User: This site on 5-carboxymethyl-2-hydroxymuconate isomerase, from Gammaproteobacteria, is mostly helical and mixes nonpolar side chains with charged ones. How can a nanobody cover the first kind while accommodating the second?

Target: MPHCVIEYSRPLELTVSPEDLMESVYLGAVSSELFEEAAIKVRAIPYDHYRVTAGIESGMRFIHVTARILSGRNREQKRLLSSGLLKCLERFSLENVSLTVEVVDMDREVYAKTVVL

Starting nanobody: EVQLVESGGGVVQPGGSLRLSCAASGFTLRHYFMYWYRQAAGIERELIASIFGSSIIHYVDSVKGRFTISRDNSENTMYLQMNSLRAEDTGLYYCARESFAIWEVVGGKLQAKKYWGQGTLVTVSS

Computed backbone of the complex, before any changes:
Amino acid sequence: MPHCVIEYSRPLELTVSPEDLMESVYLGAVSSELFEEAAIKVRAIPYDHYRVTAGIESGMRFIHVTARILSGRNREQKRLLSSGLLKCLERFSLENVSLTVEVVDMDREVYAKTVVL
Amino acid sequence: EVQLVESGGGVVQPGGSLRLSCAASGFTLRHYFMYWYRQAAGIERELIASIFGSSIIHYVDSVKGRFTISRDNSENTMYLQMNSLRAEDTGLYYCARESFAIWEVVGGKLQAKKYWGQGTLVTVSS
Repeated sequence: MPHCVIEYSRPLELTVSPEDLMESVYLGAVSSELFEEAAIKVRAIPYDHYRVTAGIESGMRFIHVTARILSGRNREQKRLLSSGLLKCLERFSLENVSLTVEVVDMDREVYAKTVVL
Repeated sequence: EVQLVESGGGVVQPGGSLRLSCAASGFTLRHYFMYWYRQAAGIERELIASIFGSSIIHYVDSVKGRFTISRDNSENTMYLQMNSLRAEDTGLYYCARESFAIWEVVGGKLQAKKYWGQGTLVTVSS
């Protein structure tokens, strides 16, 4: 049950919509073939206050994706997931932005889920 | 098995139009990055358009405003509508799918595997 959390610099909304970011990450997770499509959850949160330093350029922005996945995948599967999600972010061809992805295991034995309709 | 079959190529005069199709089988087309490439004689294949999701579409500058990429999810088919064709548009047109499930090391770099069709020939002659 993957939870993909997108954290990003608010000024990026001038050039890319949060909806497009979420769709890209969602489809990136689908195309990894590690998960059932219906199980993928995606959300995004903007940051008004942040500091990202890359040399002398001021005002560098960021996008950080955390993919929280149930435990049981090996290291190579997780590395390929992070690489695929990073490629999805690169497709926006943004400038002056730090792009990062991390994959984090959730303990399968203590994960709880229900749907209330 | 993953298969991509291009069609719709042919001979057309400058200023003419063609619509290329890429029929996909063995996978759901809307779940992947899909691409159109072209290859003119003596040149490496070049990306000309891509589509991903509902709204992520890119074109190279040389085809912007003339070519339109689209897809029909019910037919699992991608299209390239080519208008205002020029002699320099002559070449072999390929569709491609990128898979994040399969990666390979090429020249020391990790790359997502692409699946290619056989190509369809477009000739623009005056």

Expert: Comparing variants offers clues, though the structures and binding effects here are all computed, not measured. Each trial is judged against the parent sequence, meaning the best design so far. Numbering runs sequentially along each chain, without an antibody scheme.

User: The binder's CDR1 rests Tyr32 on target Ser31, and Phe33 on target Cys88 and Arg91. In which direction does Tyr32→His + Phe33→Gln push binding?

Expert: Downward, by prediction, so the parent sequence stays. No reliable pose emerges. Replacing two large rings with more polar groups may cost packing, but neither mutation can be singled out.

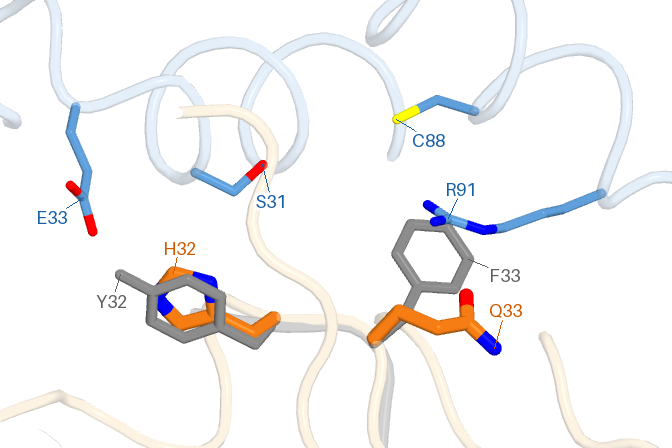
Phe33→Gln and Tyr32→His, with old side chains in gray, new ones in orange, and target Ser31, Glu33, Cys88 and Arg91 in blue. Throughout, dashed lines are the polar contacts of just the one model drawn; the text follows the consensus of the predictions, so the two can differ.

User: What does Phe33→Ala + Ala112→Pro do to affinity? It removes the ring lying on target Cys88 and Arg91, while Ala112, in CDR3, has no steady partner.

Expert: It raises predicted affinity, and both mutations are carried forward. Ala33 only grazes target Arg91, which binder Phe52 now reaches, and Pro112 sits against target Lys87. Alanine may make room around the arginine, and proline may stiffen the loop; either could account for the gain.

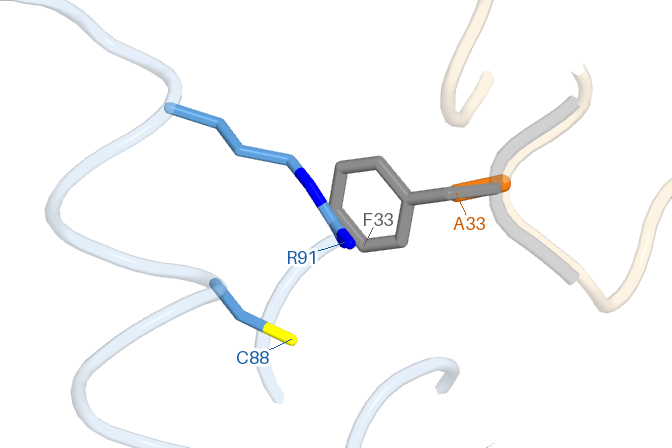
Phe33→Ala beside target Cys88 and Arg91.

User: Binder Tyr32 touches target Ser31, and Ile56 in CDR2 now lies against target Arg91 and Phe92. Does Tyr32→Ser + Ile56→Lys disrupt association?

Expert: Yes, modelled association suffers. Ser32 makes no lasting contact, Lys56 keeps only target Phe92, and binder Phe52 loses target Ser24. Serine is probably too short, and lysine may be unwelcome near the target's positive Arg91.

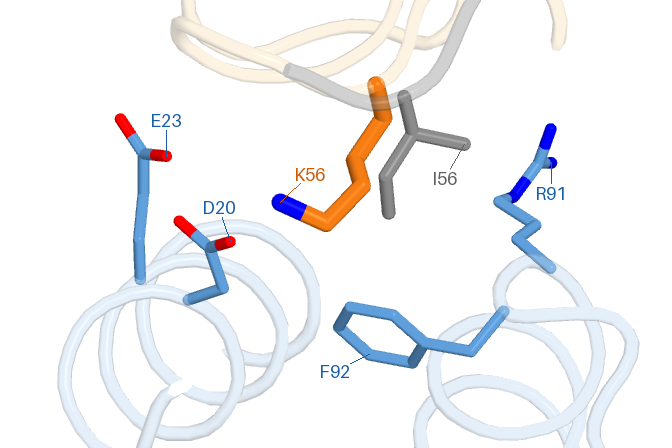
Ile56→Lys with target Asp20, Glu23, Arg91 and Phe92.

User: Does Tyr32→Phe + Ser55→Leu make this a weaker binder? The tyrosine meets target Ser31, and Ser55 in CDR2 hydrogen-bonds to target Asp20.

Expert: Yes, it is predicted to be weaker. Phe32 preserves the packing on target Ser31, but Leu55 merely brushes target Asp20. Trading a hydrogen bond for a greasy group beside a carboxylate is a plausible cost, though the tyrosine's hydroxyl may matter too.

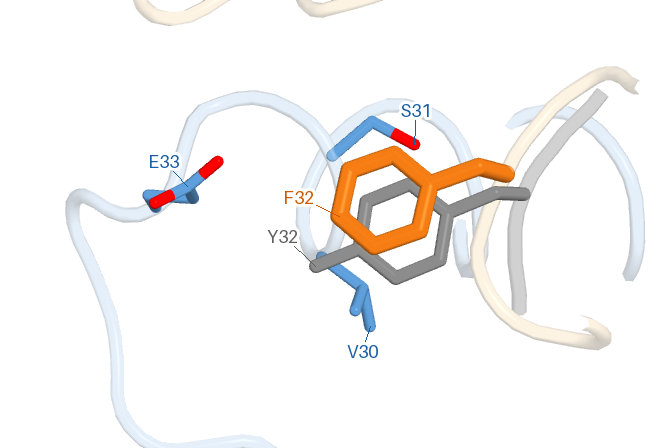
Tyr32→Phe with target Val30, Ser31 and Glu33.

User: In CDR3, Phe100 nestles among target Gly28, Ser31, Gly84, Lys87 and Cys88, while Leu110 skims target Arg79. If Phe100→Glu + Leu110→Trp were the only difference from the parent sequence, would binding remain the same?

Expert: No, it would be expected to decrease. Glu100 gives up the ring's contacts and lies against target Glu33, another negative charge. Trp110 finds no steady partner, and binder Ala101 loses its contact with that glutamate. Lost packing and charge repulsion probably both contribute.

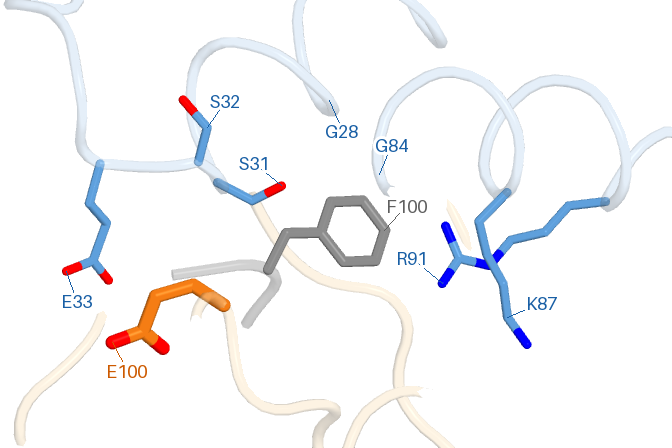
Phe100→Glu amid target residues including Gly28, Ser31, Glu33, Gly84 and Lys87.

User: Binder Ala33 hardly reaches target Arg91, while Phe52 in CDR2 covers target Ser24, Leu27, Cys88 and Arg91. How would Ala33→Gln + Phe52→Tyr change the interaction?

Expert: It likely wouldn't, according to the predictions, so the parent sequence stands. Gln33 touches and hydrogen-bonds to target Arg91. Tyr52 keeps the ring's contacts and bonds to the target backbone at Ser24 and Gly28, and binder Phe100 gains a backbone hydrogen bond with target Ser31. These bonds may only repay the cost of taking polar groups out of water.

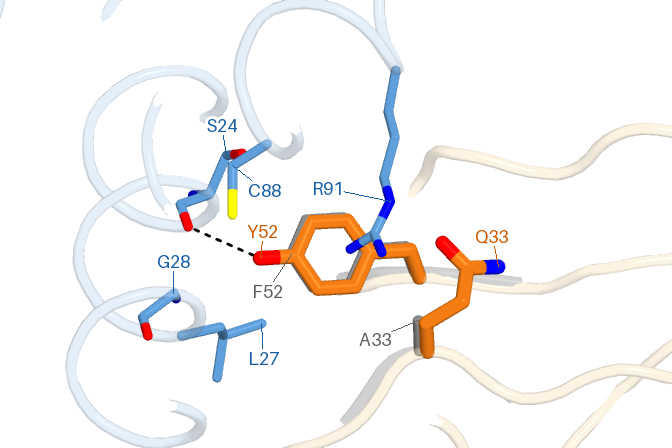
Phe52→Tyr and Ala33→Gln with target Ser24, Leu27, Gly28, Cys88 and Arg91.

User: Gly53 in CDR2 lightly touches target Glu23 and Leu27, and binder Tyr32 leans on target Ser31. Which way does Tyr32→Arg + Gly53→Phe push binding?

Expert: Sharply downward, in the model. Arg32 touches target Val30 and forms a salt bridge with target Glu37, Phe53 meets target Glu23, Ser24, Leu27 and Phe92, and binder His31 picks up target Tyr26. However, His31 loses its hydrogen bond to target Glu37, and binder Phe52 loses target Ser24 and Leu27. The newcomers seem to take partners from their neighbours, so new contacts need not mean a better fit.

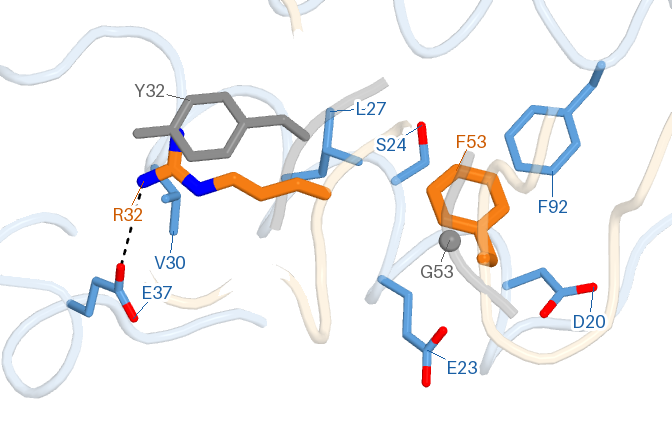
Gly53→Phe and Tyr32→Arg with target residues including Glu23, Ser24, Leu27, Val30, Glu37 and Phe92.

User: Binder Phe52 spans target Ser24, Leu27, Cys88 and Arg91, and Trp103 in CDR3 lies on target Leu80 and Ser83. What does Phe52→Met + Trp103→Tyr do to affinity?

Expert: It lowers computed affinity greatly. The pose is too uncertain for contacts to explain why. Flexible methionine may be a poor substitute for a flat ring, and tyrosine is smaller than tryptophan, so two patches could be loosened at once.

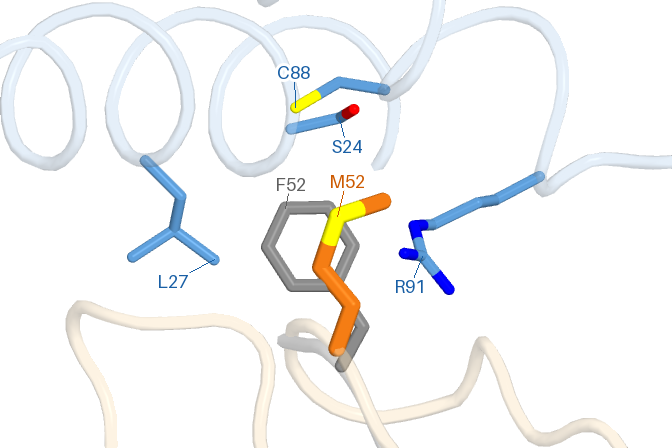
Phe52→Met with target Ser24, Leu27, Cys88 and Arg91.

User: His31 in CDR1 touches target Leu27, Val30 and Glu37, hydrogen-bonding to the last, and binder Trp103 covers target Leu80 and Ser83. Does His31→Tyr + Trp103→Phe disrupt association?

Expert: No, predicted association is about the same, and neither mutation is kept. Tyr31 reproduces the histidine's contacts, hydrogen bond included, and Phe103 reproduces the tryptophan's, although binder Pro112 slips off target Lys87. Each new ring apparently does its predecessor's job.

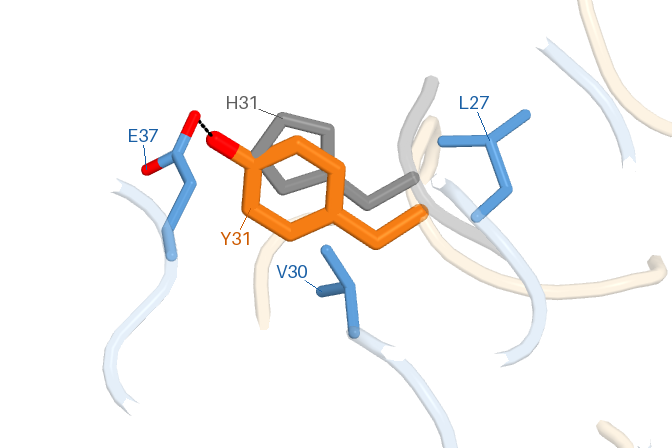
His31→Tyr with target Leu27, Val30 and Glu37.

User: Does Gly53→Arg + Trp103→Met make this a weaker binder? The glycine just reaches target Glu23 and Leu27, and the tryptophan rests on target Leu80 and Ser83.

Expert: Yes, far weaker by prediction, with no trustworthy pose to inspect. Both bulky replacements for binder Gly53 accompany large losses, hinting that this spot needs glycine's small size or backbone freedom. Each comes with another mutation, though, and here an aromatic ring is lost as well.

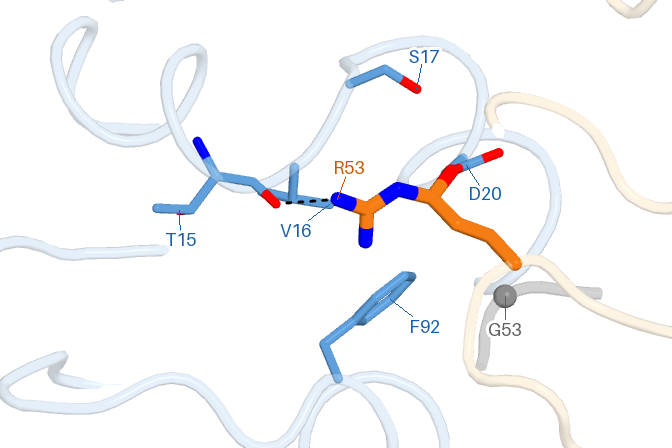
Gly53→Arg, with the old binder laid onto the new pose, near target Thr15, Val16, Ser17, Asp20 and Phe92.

User: Tyr35 in CDR1 hydrogen-bonds to target Arg91, and Ser54 in CDR2 bonds to target Glu23 through both backbone and side chain. How would Tyr35→Leu + Ser54→Ile change the interaction?

Expert: It would be expected to weaken it. Leu35 has no stable contact, and Ile54 rests on target Glu23 without bonding to it. These charged target residues probably prefer hydroxyl partners to hydrocarbon.

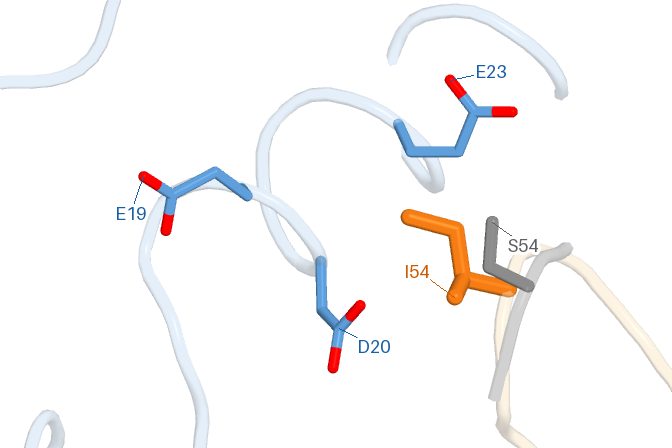
Ser54→Ile with target Glu19, Asp20 and Glu23.

User: Binder His31 contacts target Leu27, Val30 and Glu37, and binder Ala33 grazes target Arg91. With His31→Tyr + Ala33→Pro as the only difference, would binding remain the same?

Expert: No, modelled binding would decrease. Tyr31 keeps the packing and the hydrogen bond, and Pro33 settles against target Arg91, so contacts don't explain the drop. Since Tyr31 appears tolerated alongside Phe103, suspicion falls on proline, which restricts the backbone and lacks an amide hydrogen.

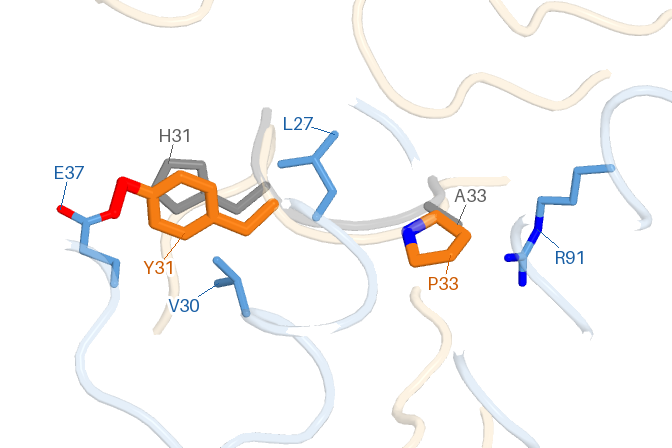
His31→Tyr and Ala33→Pro with target Leu27, Val30, Glu37 and Arg91.

User: Binder Tyr32 sits on target Ser31, and binder Tyr35 bonds to target Arg91. In which direction does Tyr32→Thr + Tyr35→Arg move binding?

Expert: Steeply downward, the predictions say, and the binder cannot be placed reliably. Arg35 might repel target Arg91, while threonine may lack the tyrosine's reach. Every replacement of binder Tyr32 so far accompanies a loss, although none is tested alone.

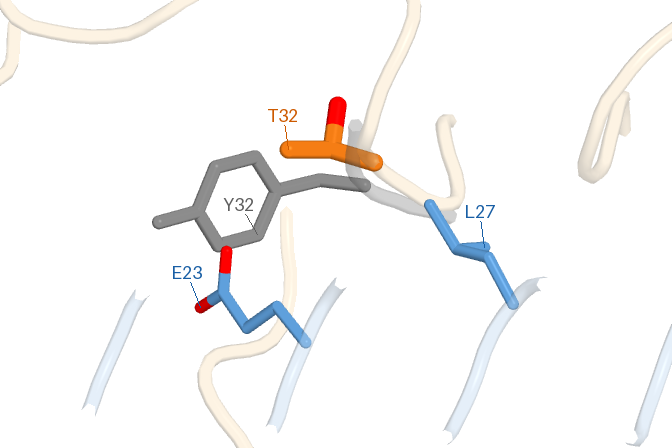
Tyr32→Thr, with the old binder superimposed on the new pose, near target Glu23 and Leu27.

User: In CDR3, Ala101 touches target Glu33, and Trp103 touches target Leu80 and Ser83. What does Ala101→Tyr + Trp103→Thr do to affinity?

Expert: It lowers predicted affinity. Tyr101 still meets only target Glu33, Thr103 makes no consistent contact, and binder Pro112 loses target Lys87. Threonine is probably too small to reach the helix that tryptophan and phenylalanine both cover.

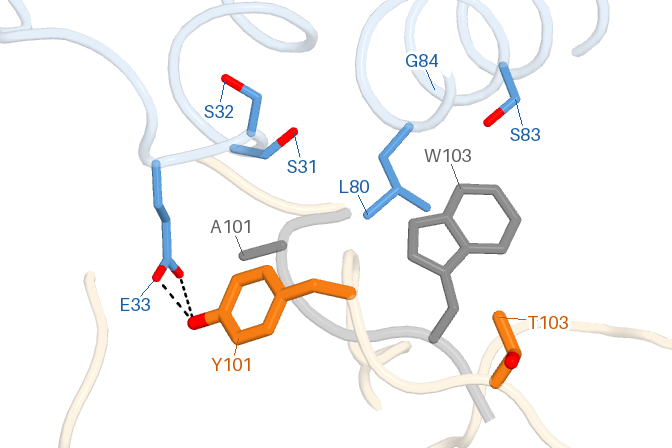
Ala101→Tyr and Trp103→Thr with target residues including Glu33, Leu80, Ser83 and Gly84.

User: Arg30 in CDR1 only brushes target Leu27, and His58 in CDR2 has faint contact with target Arg91 and Ser93. Does Arg30→Trp + His58→Lys disrupt association?

Expert: No, association is predicted to improve, and both mutations join the parent sequence. Trp30 lies against target Leu27, while Lys58 hydrogen-bonds to target Ser93 and the backbone of target Arg91. An indole plausibly suits leucine better than a charged group does, and flexible lysine may reach acceptors that histidine cannot hold. Their separate contributions are unknown.

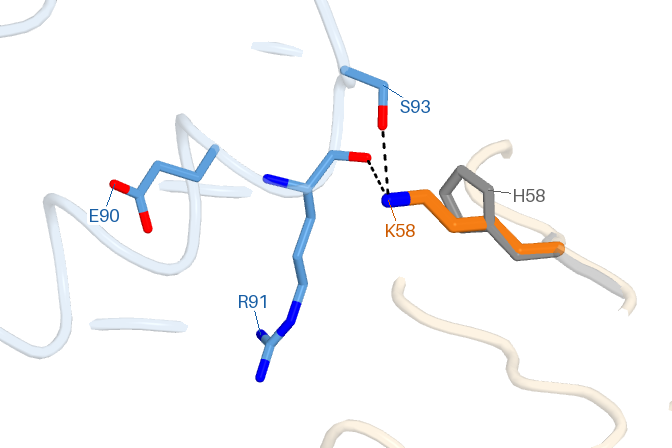
His58→Lys with target Glu90, Arg91 and Ser93.

User: Which design ranks highest overall?

Expert: The one carrying Arg30→Trp + Phe33→Ala + His58→Lys + Ala112→Pro. Its predicted binding is far better than the starting nanobody's, with moderate confidence in the modelled interface.

Its sequence: EVQLVESGGGVVQPGGSLRLSCAASGFTLWHYAMYWYRQAAGIERELIASIFGSSIIKYVDSVKGRFTISRDNSENTMYLQMNSLRAEDTGLYYCARESFAIWEVVGGKLQPKKYWGQGTLVTVSS

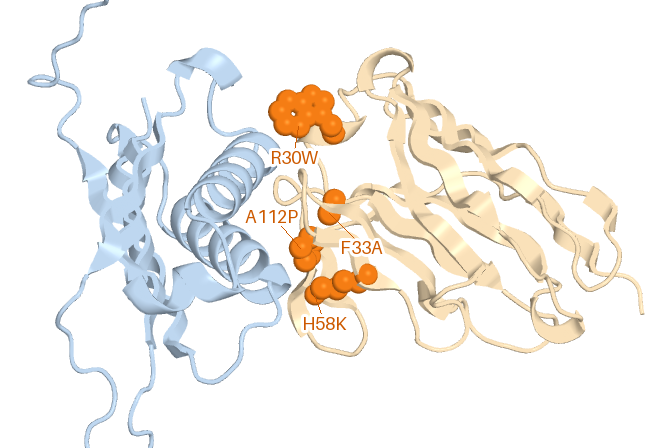
The whole final complex, with the target pale blue, the binder pale orange, and side chains that differ from the start as orange spheres.

User: What does this target want from a binder?

Expert: The predictions favor aromatic rings against its helices: binder Phe52 on target Leu27 and Cys88, binder Phe100 over target Gly28 and Gly84, and tryptophan or phenylalanine at binder position 103 on target Leu80. Binder Trp30, Tyr32, Ile56 and Pro112 extend the packing.

Around these, they favor hydrogen-bonding partners for the target's charged residues: binder Ser54 and Ser55 for Glu23 and Asp20, histidine or tyrosine at binder position 31 for Glu37, and binder Tyr35 and Lys58 for Arg91 and its backbone. Alanine or glutamine appears acceptable at binder position 33.

Because the mutations come in pairs, advice on single positions is an inference. With that caution, the predictions argue against bulk at binder position 53, proline at 33, replacing Tyr32, a negative charge at 100, positive charges at 35 or 56, losing the rings at 52 or 103, and hydrocarbon in place of the serines facing the target's acids.